# Nanobody mutants against a Streptomyces carboxymuconolactone decarboxylase-like protein

The target is a carboxymuconolactone decarboxylase-like domain-containing protein from Streptomyces.

Target sequence: MAQDKQNDGPRQQFGDLAPALAGYSEDVLFGQVWENPDLSPRERSLVTVASLITGGSTEQLAFHLGRARENGVSDKELIETITHLAFYAGWPKAMSALTVARTVLTGS

Starting nanobody, numbered sequentially along the chain: EVQLVESGGGLVQAGESLRLSCAASGSLSSYNSLGWYRQPPGKQREGVAAIASTGITYYAESVKGRFAISKANAKNTVYLQMNSLRPEDTAVYYCKVREGYPEYWGQGTQVTVSS

All structures and binding outcomes described here are computational predictions, not measurements.

## Mutant 1: G100F

The CDR3 mutation G100F ranks far lower than the starting design. The glycine only grazes target G9 and E26, and with phenylalanine in its place the complex cannot be modelled reliably. The loop as it stands may lack room for a ring, or may need the backbone freedom of glycine.

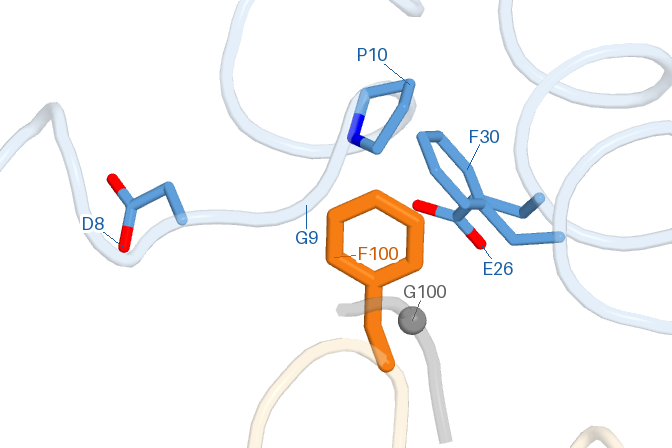
G100F near target G9, P10, E26 and F30, with the old side chain in gray, the new one in orange and target residues in blue. These views use one predicted model apiece and draw its polar contacts as dashes; only those that persist from model to model count as bonds in the text.

## Mutant 2: S33E

S33E, in CDR1, underperforms the starting design in silico by a wide margin. The small serine rests against target G31 and E35, whereas the glutamate mutant has no dependable binding mode. A longer, negatively charged side chain probably crowds this spot and repels E35.

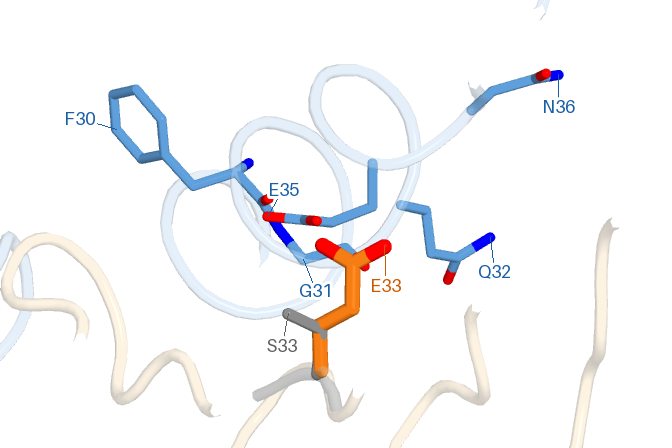
S33E laid onto the earlier design's pose, beside target G31, Q32 and E35.

## Mutant 3: A52T

With A52T in CDR2, the nanobody ranks lower than the starting design. Threonine lies against target Q32 just as alanine does, and binder Y58 gains a contact with target E35. These contacts do not explain the decline, although a branched side chain may fit poorly here.

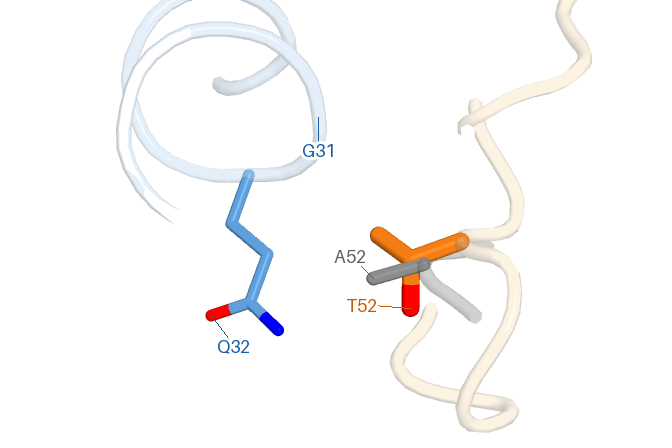
A52T beside target G31 and Q32.

## Mutant 4: Y101S

The CDR3 mutation Y101S also ranks below the starting design. The tyrosine contacts target D8, G9, P10, F30 and F63, hydrogen bonds to Q13, and pairs its backbone with that of D8. The serine mutant is not placed with any certainty, plausibly because it cannot cover this largely nonpolar surface.

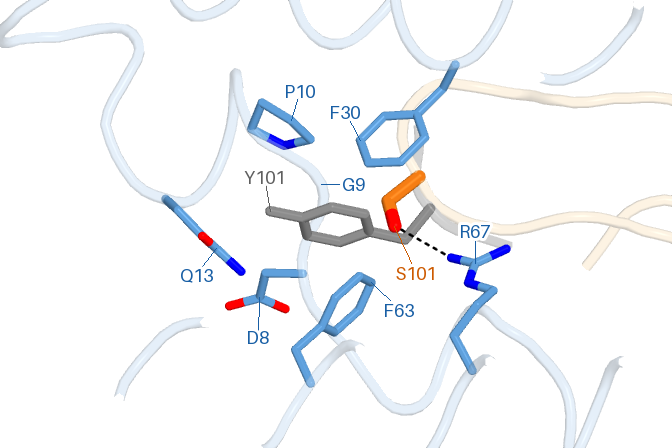
Y101S among target D8, P10, Q13, F30 and F63.

## Mutant 5: Y101D

Y101D, at the same position, underperforms the starting design in silico. Its placement on the target is likewise uncertain. Aspartate removes the ring and would bring a charge close to target F30 and F63, but the similar result with serine suggests that losing the ring is explanation enough.

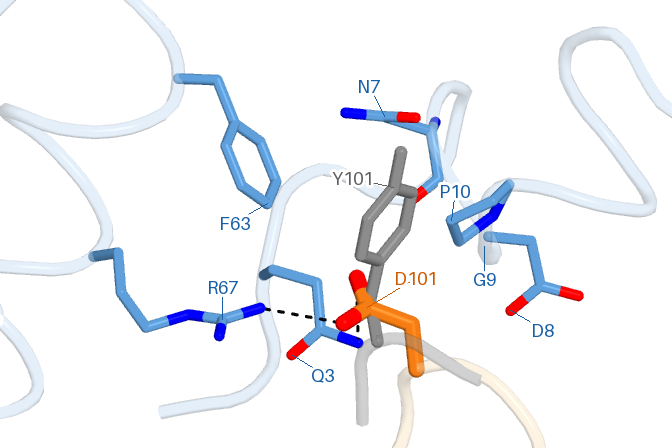
Y101D near target D8, P10, F63 and R67.

## Mutant 6: Y58L

Y58L, in CDR2, ranks higher than the starting design and is carried forward. Leucine keeps the tyrosine's contacts with target Q32 and N36 and adds one with E35. The smaller aliphatic side chain may settle more easily where this target helix gives way to a loop. Touching E35 is unlikely to be the whole reason, since binder Y58 also does so in the A52T mutant.

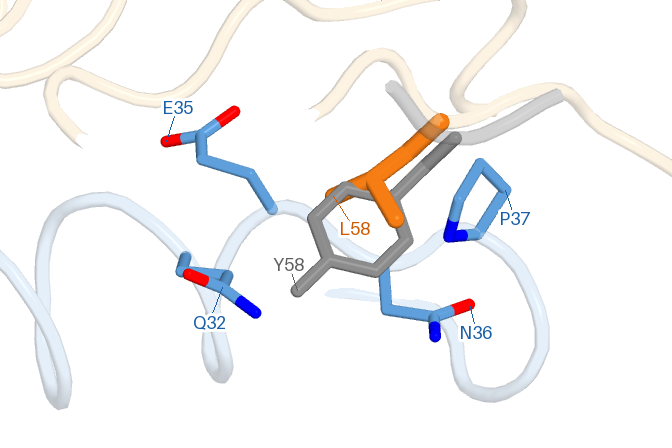
Y58L beside target Q32, E35, N36 and P37.

## Mutant 7: G100F

Added to the L58 design, G100F ranks far lower than that parent. The glycine lightly touches target D8, G9 and E26, and the phenylalanine again leaves the complex unresolved. The change in CDR2 apparently does nothing to help CDR3 accept the ring.

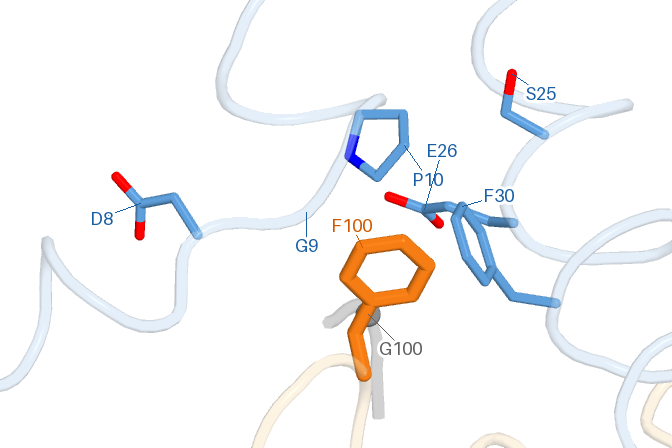
G100F near target D8, G9, E26 and F30.

## Mutant 8: A52I, S53Y, G100N and P102K

Combining A52I and S53Y in CDR2 with G100N and P102K in CDR3 gives a mutant that greatly underperforms the best design so far in silico. In the parent, binder A52 contacts target Q32, S53 hydrogen bonds to target D27, and G100 and P102 lie by target D8. No credible complex emerges for the mutant. Every mutation adds bulk, so crowding is possible, but none can be blamed individually.

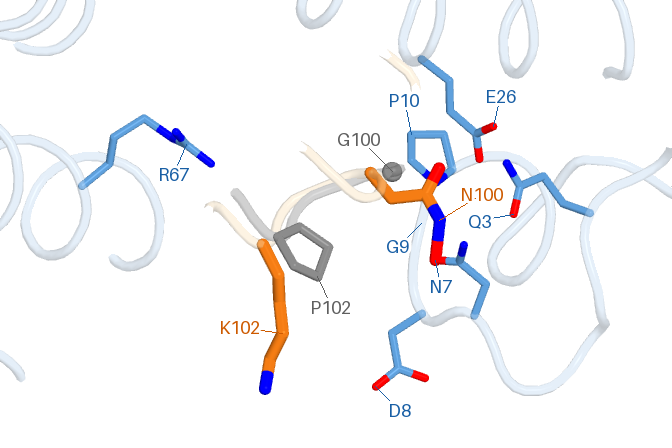
G100N and P102K near target N7, D8, G9 and E26.

## Mutant 9: S53R

The CDR2 mutation S53R outperforms the L58 design in silico and is kept. Where serine offers a hydrogen bond to target D27, arginine lies against that residue and forms a salt bridge with it. The new positive charge also comes near target R11, but pairing with the acidic helix surface appears to outweigh any repulsion.

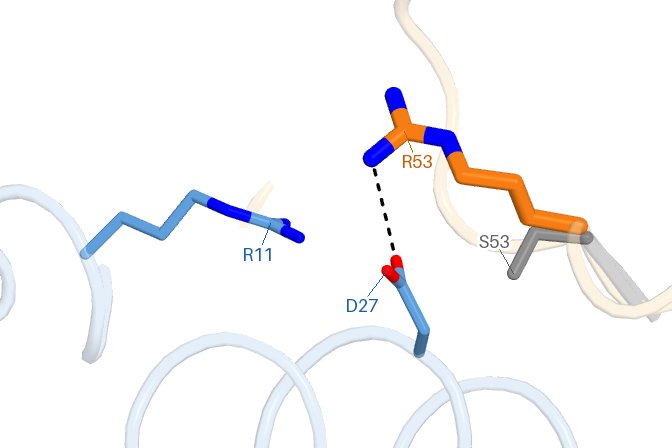
S53R with target R11 and D27.

## Mutant 10: G100F

In the design carrying R53 and L58, G100F ranks far lower than its parent. This time the ring is placed, lying on target G9, P10 and F30. Binder N32 gains a hydrogen bond to the backbone of target E26, S33 gains one to target E35, and Y101 reaches target N7.

However, binder N32 loses its hydrogen bond to target D27, and binder R98 loses both its packing against target F30 and its hydrogen bond to that residue's backbone. The ring seems to win its place at the expense of its neighbours.

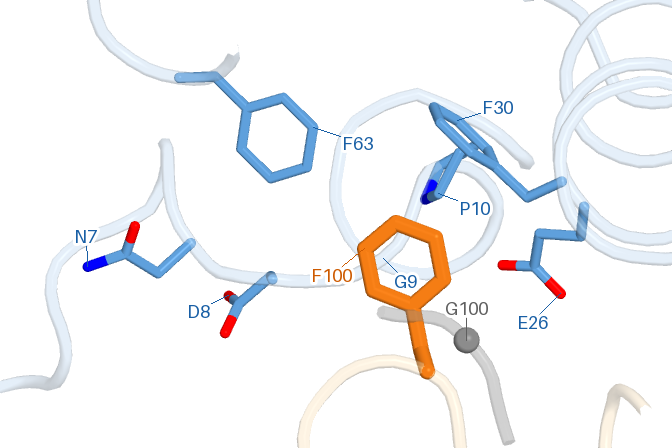
G100F with target G9, P10, E26 and F30.

## Mutant 11: N32D, A50G, A52I and Y101F

Together, N32D, A50G, A52I and Y101F rank far below the best design so far. In the parent, binder N32 hydrogen bonds to target E26 and D27, A50 skims target E35, A52 touches target Q32, and Y101 hydrogen bonds to target Q13. The mutant cannot be positioned reliably. An aspartate facing acidic residues, a bulkier residue 52 and the missing tyrosine hydroxyl are all plausible costs, which this combination cannot separate.

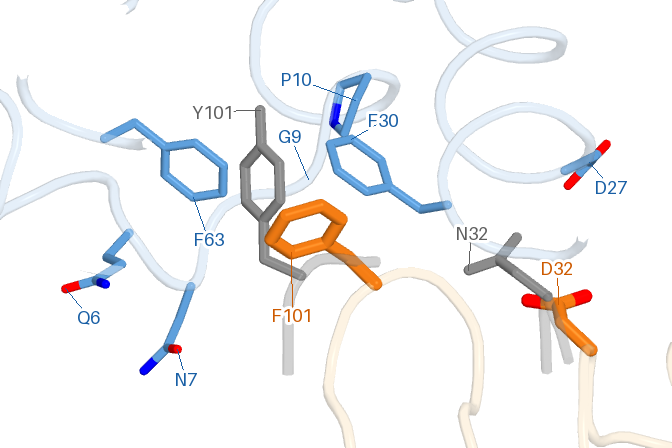
Y101F and N32D near target P10, D27, F30 and F63.

## Mutant 12: I56V, G100F, Y101W and P102D

I56V in CDR2, combined with G100F, Y101W and P102D in CDR3, ranks higher than the best design so far, and all four mutations are carried forward. Binder V56 keeps the isoleucine's contact with target Q32. F100 now covers target G9, P10, E26 and F30, partly taking over the tyrosine's former site. W101 lies against target F30, W34, F63, H64 and R67, with a backbone-mediated hydrogen bond to R67. D102 gives up the proline's contact with target D8 and finds no stable partner.

Elsewhere, binder A52 shifts from target Q32 to G31. Binder N32 trades its packing on target E26 and its hydrogen bond to D27 for packing on F30 and a hydrogen bond to the E26 backbone. Since G100F fares badly alone, the accompanying mutations probably let CDR3 rearrange to fit both rings, though no single one can be credited from this mutant.

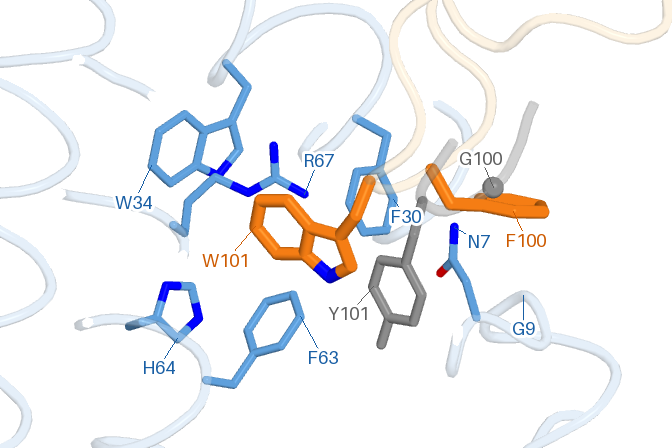
Y101W and G100F with target G9, F30, W34, F63, H64 and R67.

## Mutant 13: D102P

Restoring the CDR3 proline with D102P gives a design that ranks far lower than mutant 12. Neither residue holds a lasting contact with the target, yet the interface shifts. Binder R53 loses a salt bridge to target E26, N32 leaves target F30, A52 returns from target G31 to Q32, and T54 gains a hydrogen bond to Q32.

Position 102 therefore matters in this background, probably through loop shape. Proline may restrict the backbone that presents F100 and W101, although a role for the aspartate's charge is not excluded.

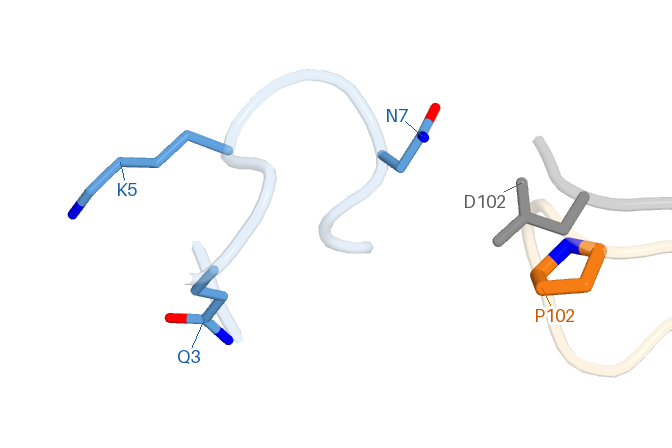
D102P near target Q3, K5 and N7.

## Mutant 14: S30K

S30K, in CDR1, ranks about level with the best design so far and is not retained. Neither serine nor lysine engages the target consistently, so the added charge presumably has nothing to pair with.

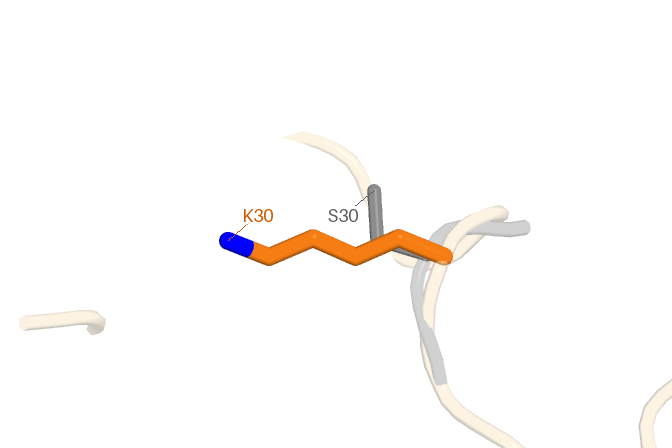
S30K, with no target residue close enough to be drawn.

## Mutant 15: A52S

The CDR2 mutation A52S leaves the ranking essentially unchanged, and alanine stays. Both side chains sit against target G31. Together with the threonine result in an earlier background, this suggests that small size matters more here than polarity.

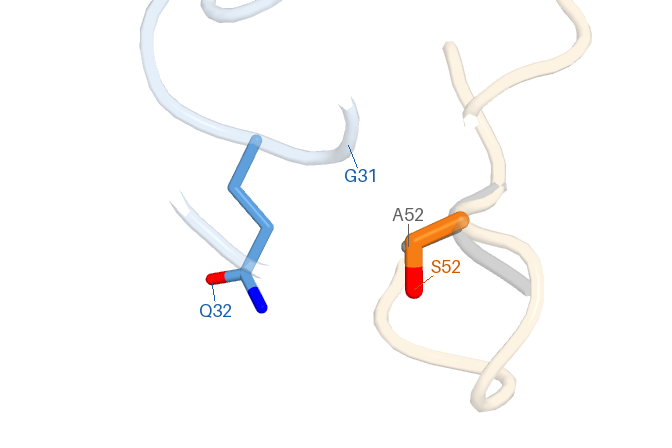
A52S beside target G31 and Q32.

## Mutant 16: S29A

S29A, in CDR1, performs much like the best design so far in silico and is not adopted. The position makes no persistent target contact before or after, so the hydroxyl appears dispensable.

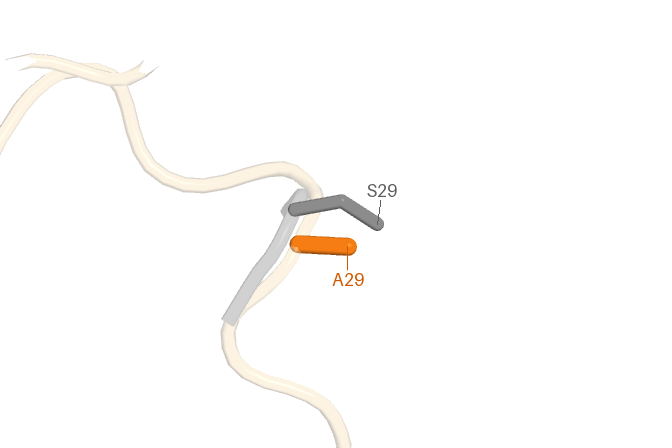
S29A, which has no target residue near enough to show.

## Mutant 17: A52L, R98K, W101D and D102S

The mutant carrying A52L, R98K, W101D and D102S heavily underperforms the best design so far in silico. In the parent, binder A52 meets target G31, R98 rests on target F30 and forms a salt bridge with E35, and W101 covers the patch around target W34 and F63. The mutant has no trustworthy binding mode. Losing the large ring is a likely contributor, as with Y101D, but the other mutations may share responsibility.

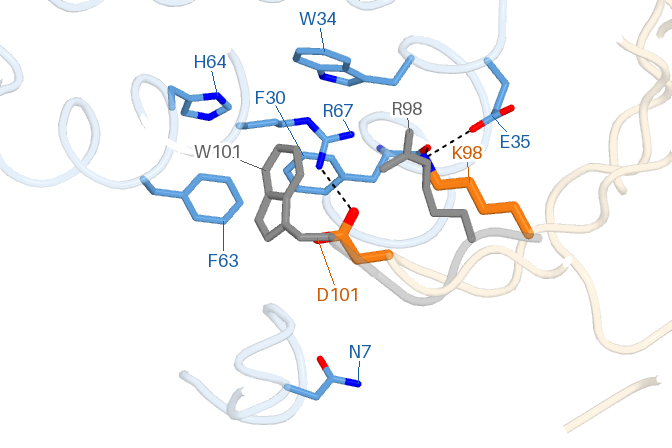
W101D and R98K near target F30, W34, E35, F63 and R67.

## Mutant 18: S33A

With S33A in CDR1, the design ranks on a par with the best design so far, and serine is kept. Alanine preserves the contacts with target G31 and E35. Set beside S33E, this suggests that the site suits a small, uncharged residue, with or without a hydroxyl.

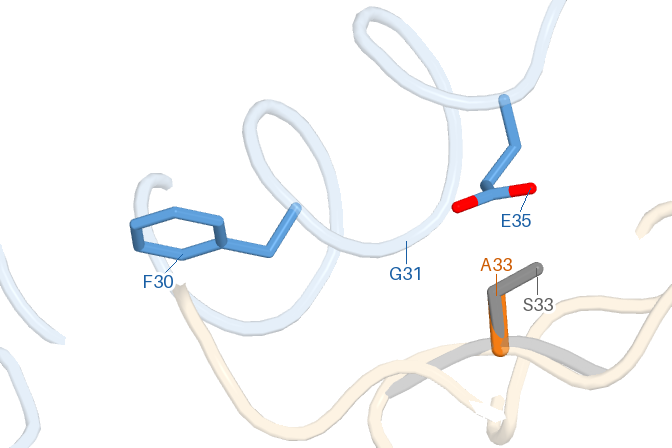
S33A beside target F30, G31 and E35.

## Overall best design

Mutant 12 is the overall best, carrying S53R, I56V, Y58L, G100F, Y101W and P102D. It ranks far higher than the starting design, and its interface is predicted with confidence.

Final sequence: EVQLVESGGGLVQAGESLRLSCAASGSLSSYNSLGWYRQPPGKQREGVAAIARTGVTLYAESVKGRFAISKANAKNTVYLQMNSLRPEDTAVYYCKVREFWDEYWGQGTQVTVSS

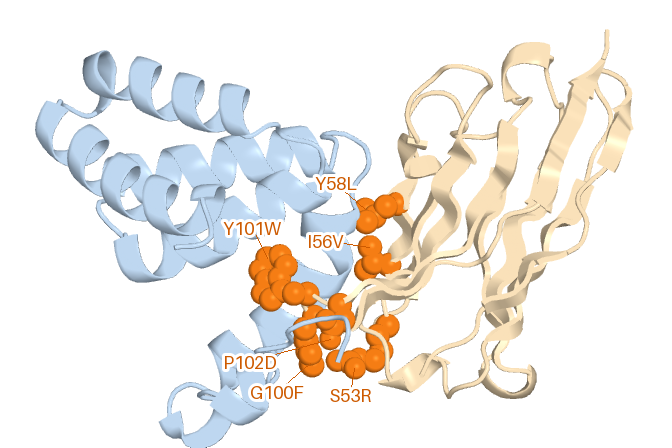
The final complex, with the target in pale blue, the binder in pale orange and side chains that differ from the start as orange spheres.

## What the predictions favor against this target

The predictions favor aromatic CDR3 residues around target F30, with binder F100 reaching target G9 and P10, and W101 reaching target W34, F63, H64 and R67. This arrangement depends on the rest of the loop: phenylalanine at 100 ranks poorly whenever proline occupies 102, and succeeds with aspartate there. Small polar or acidic replacements at 101 are disfavored.

The acidic target residues E26, D27 and E35 suit positive charges and hydrogen bond donors. Binder R53 pairs with E26 and D27, and N32 hydrogen bonds to the E26 backbone. Binder K96 and R98 form salt bridges with E35, which also accepts a hydrogen bond from framework Y37, although N32, Y37, K96 and R98 are not tested individually.

Near target G31, the predictions favor alanine or serine at binder positions 33 and 52. Glutamate at 33 and threonine at 52 are best avoided, and larger residues at 52 appear only in low-ranking combinations. Leucine is preferred over tyrosine at 58, against target Q32, E35 and N36, while the mutations tried at binder positions 29 and 30 make little predicted difference.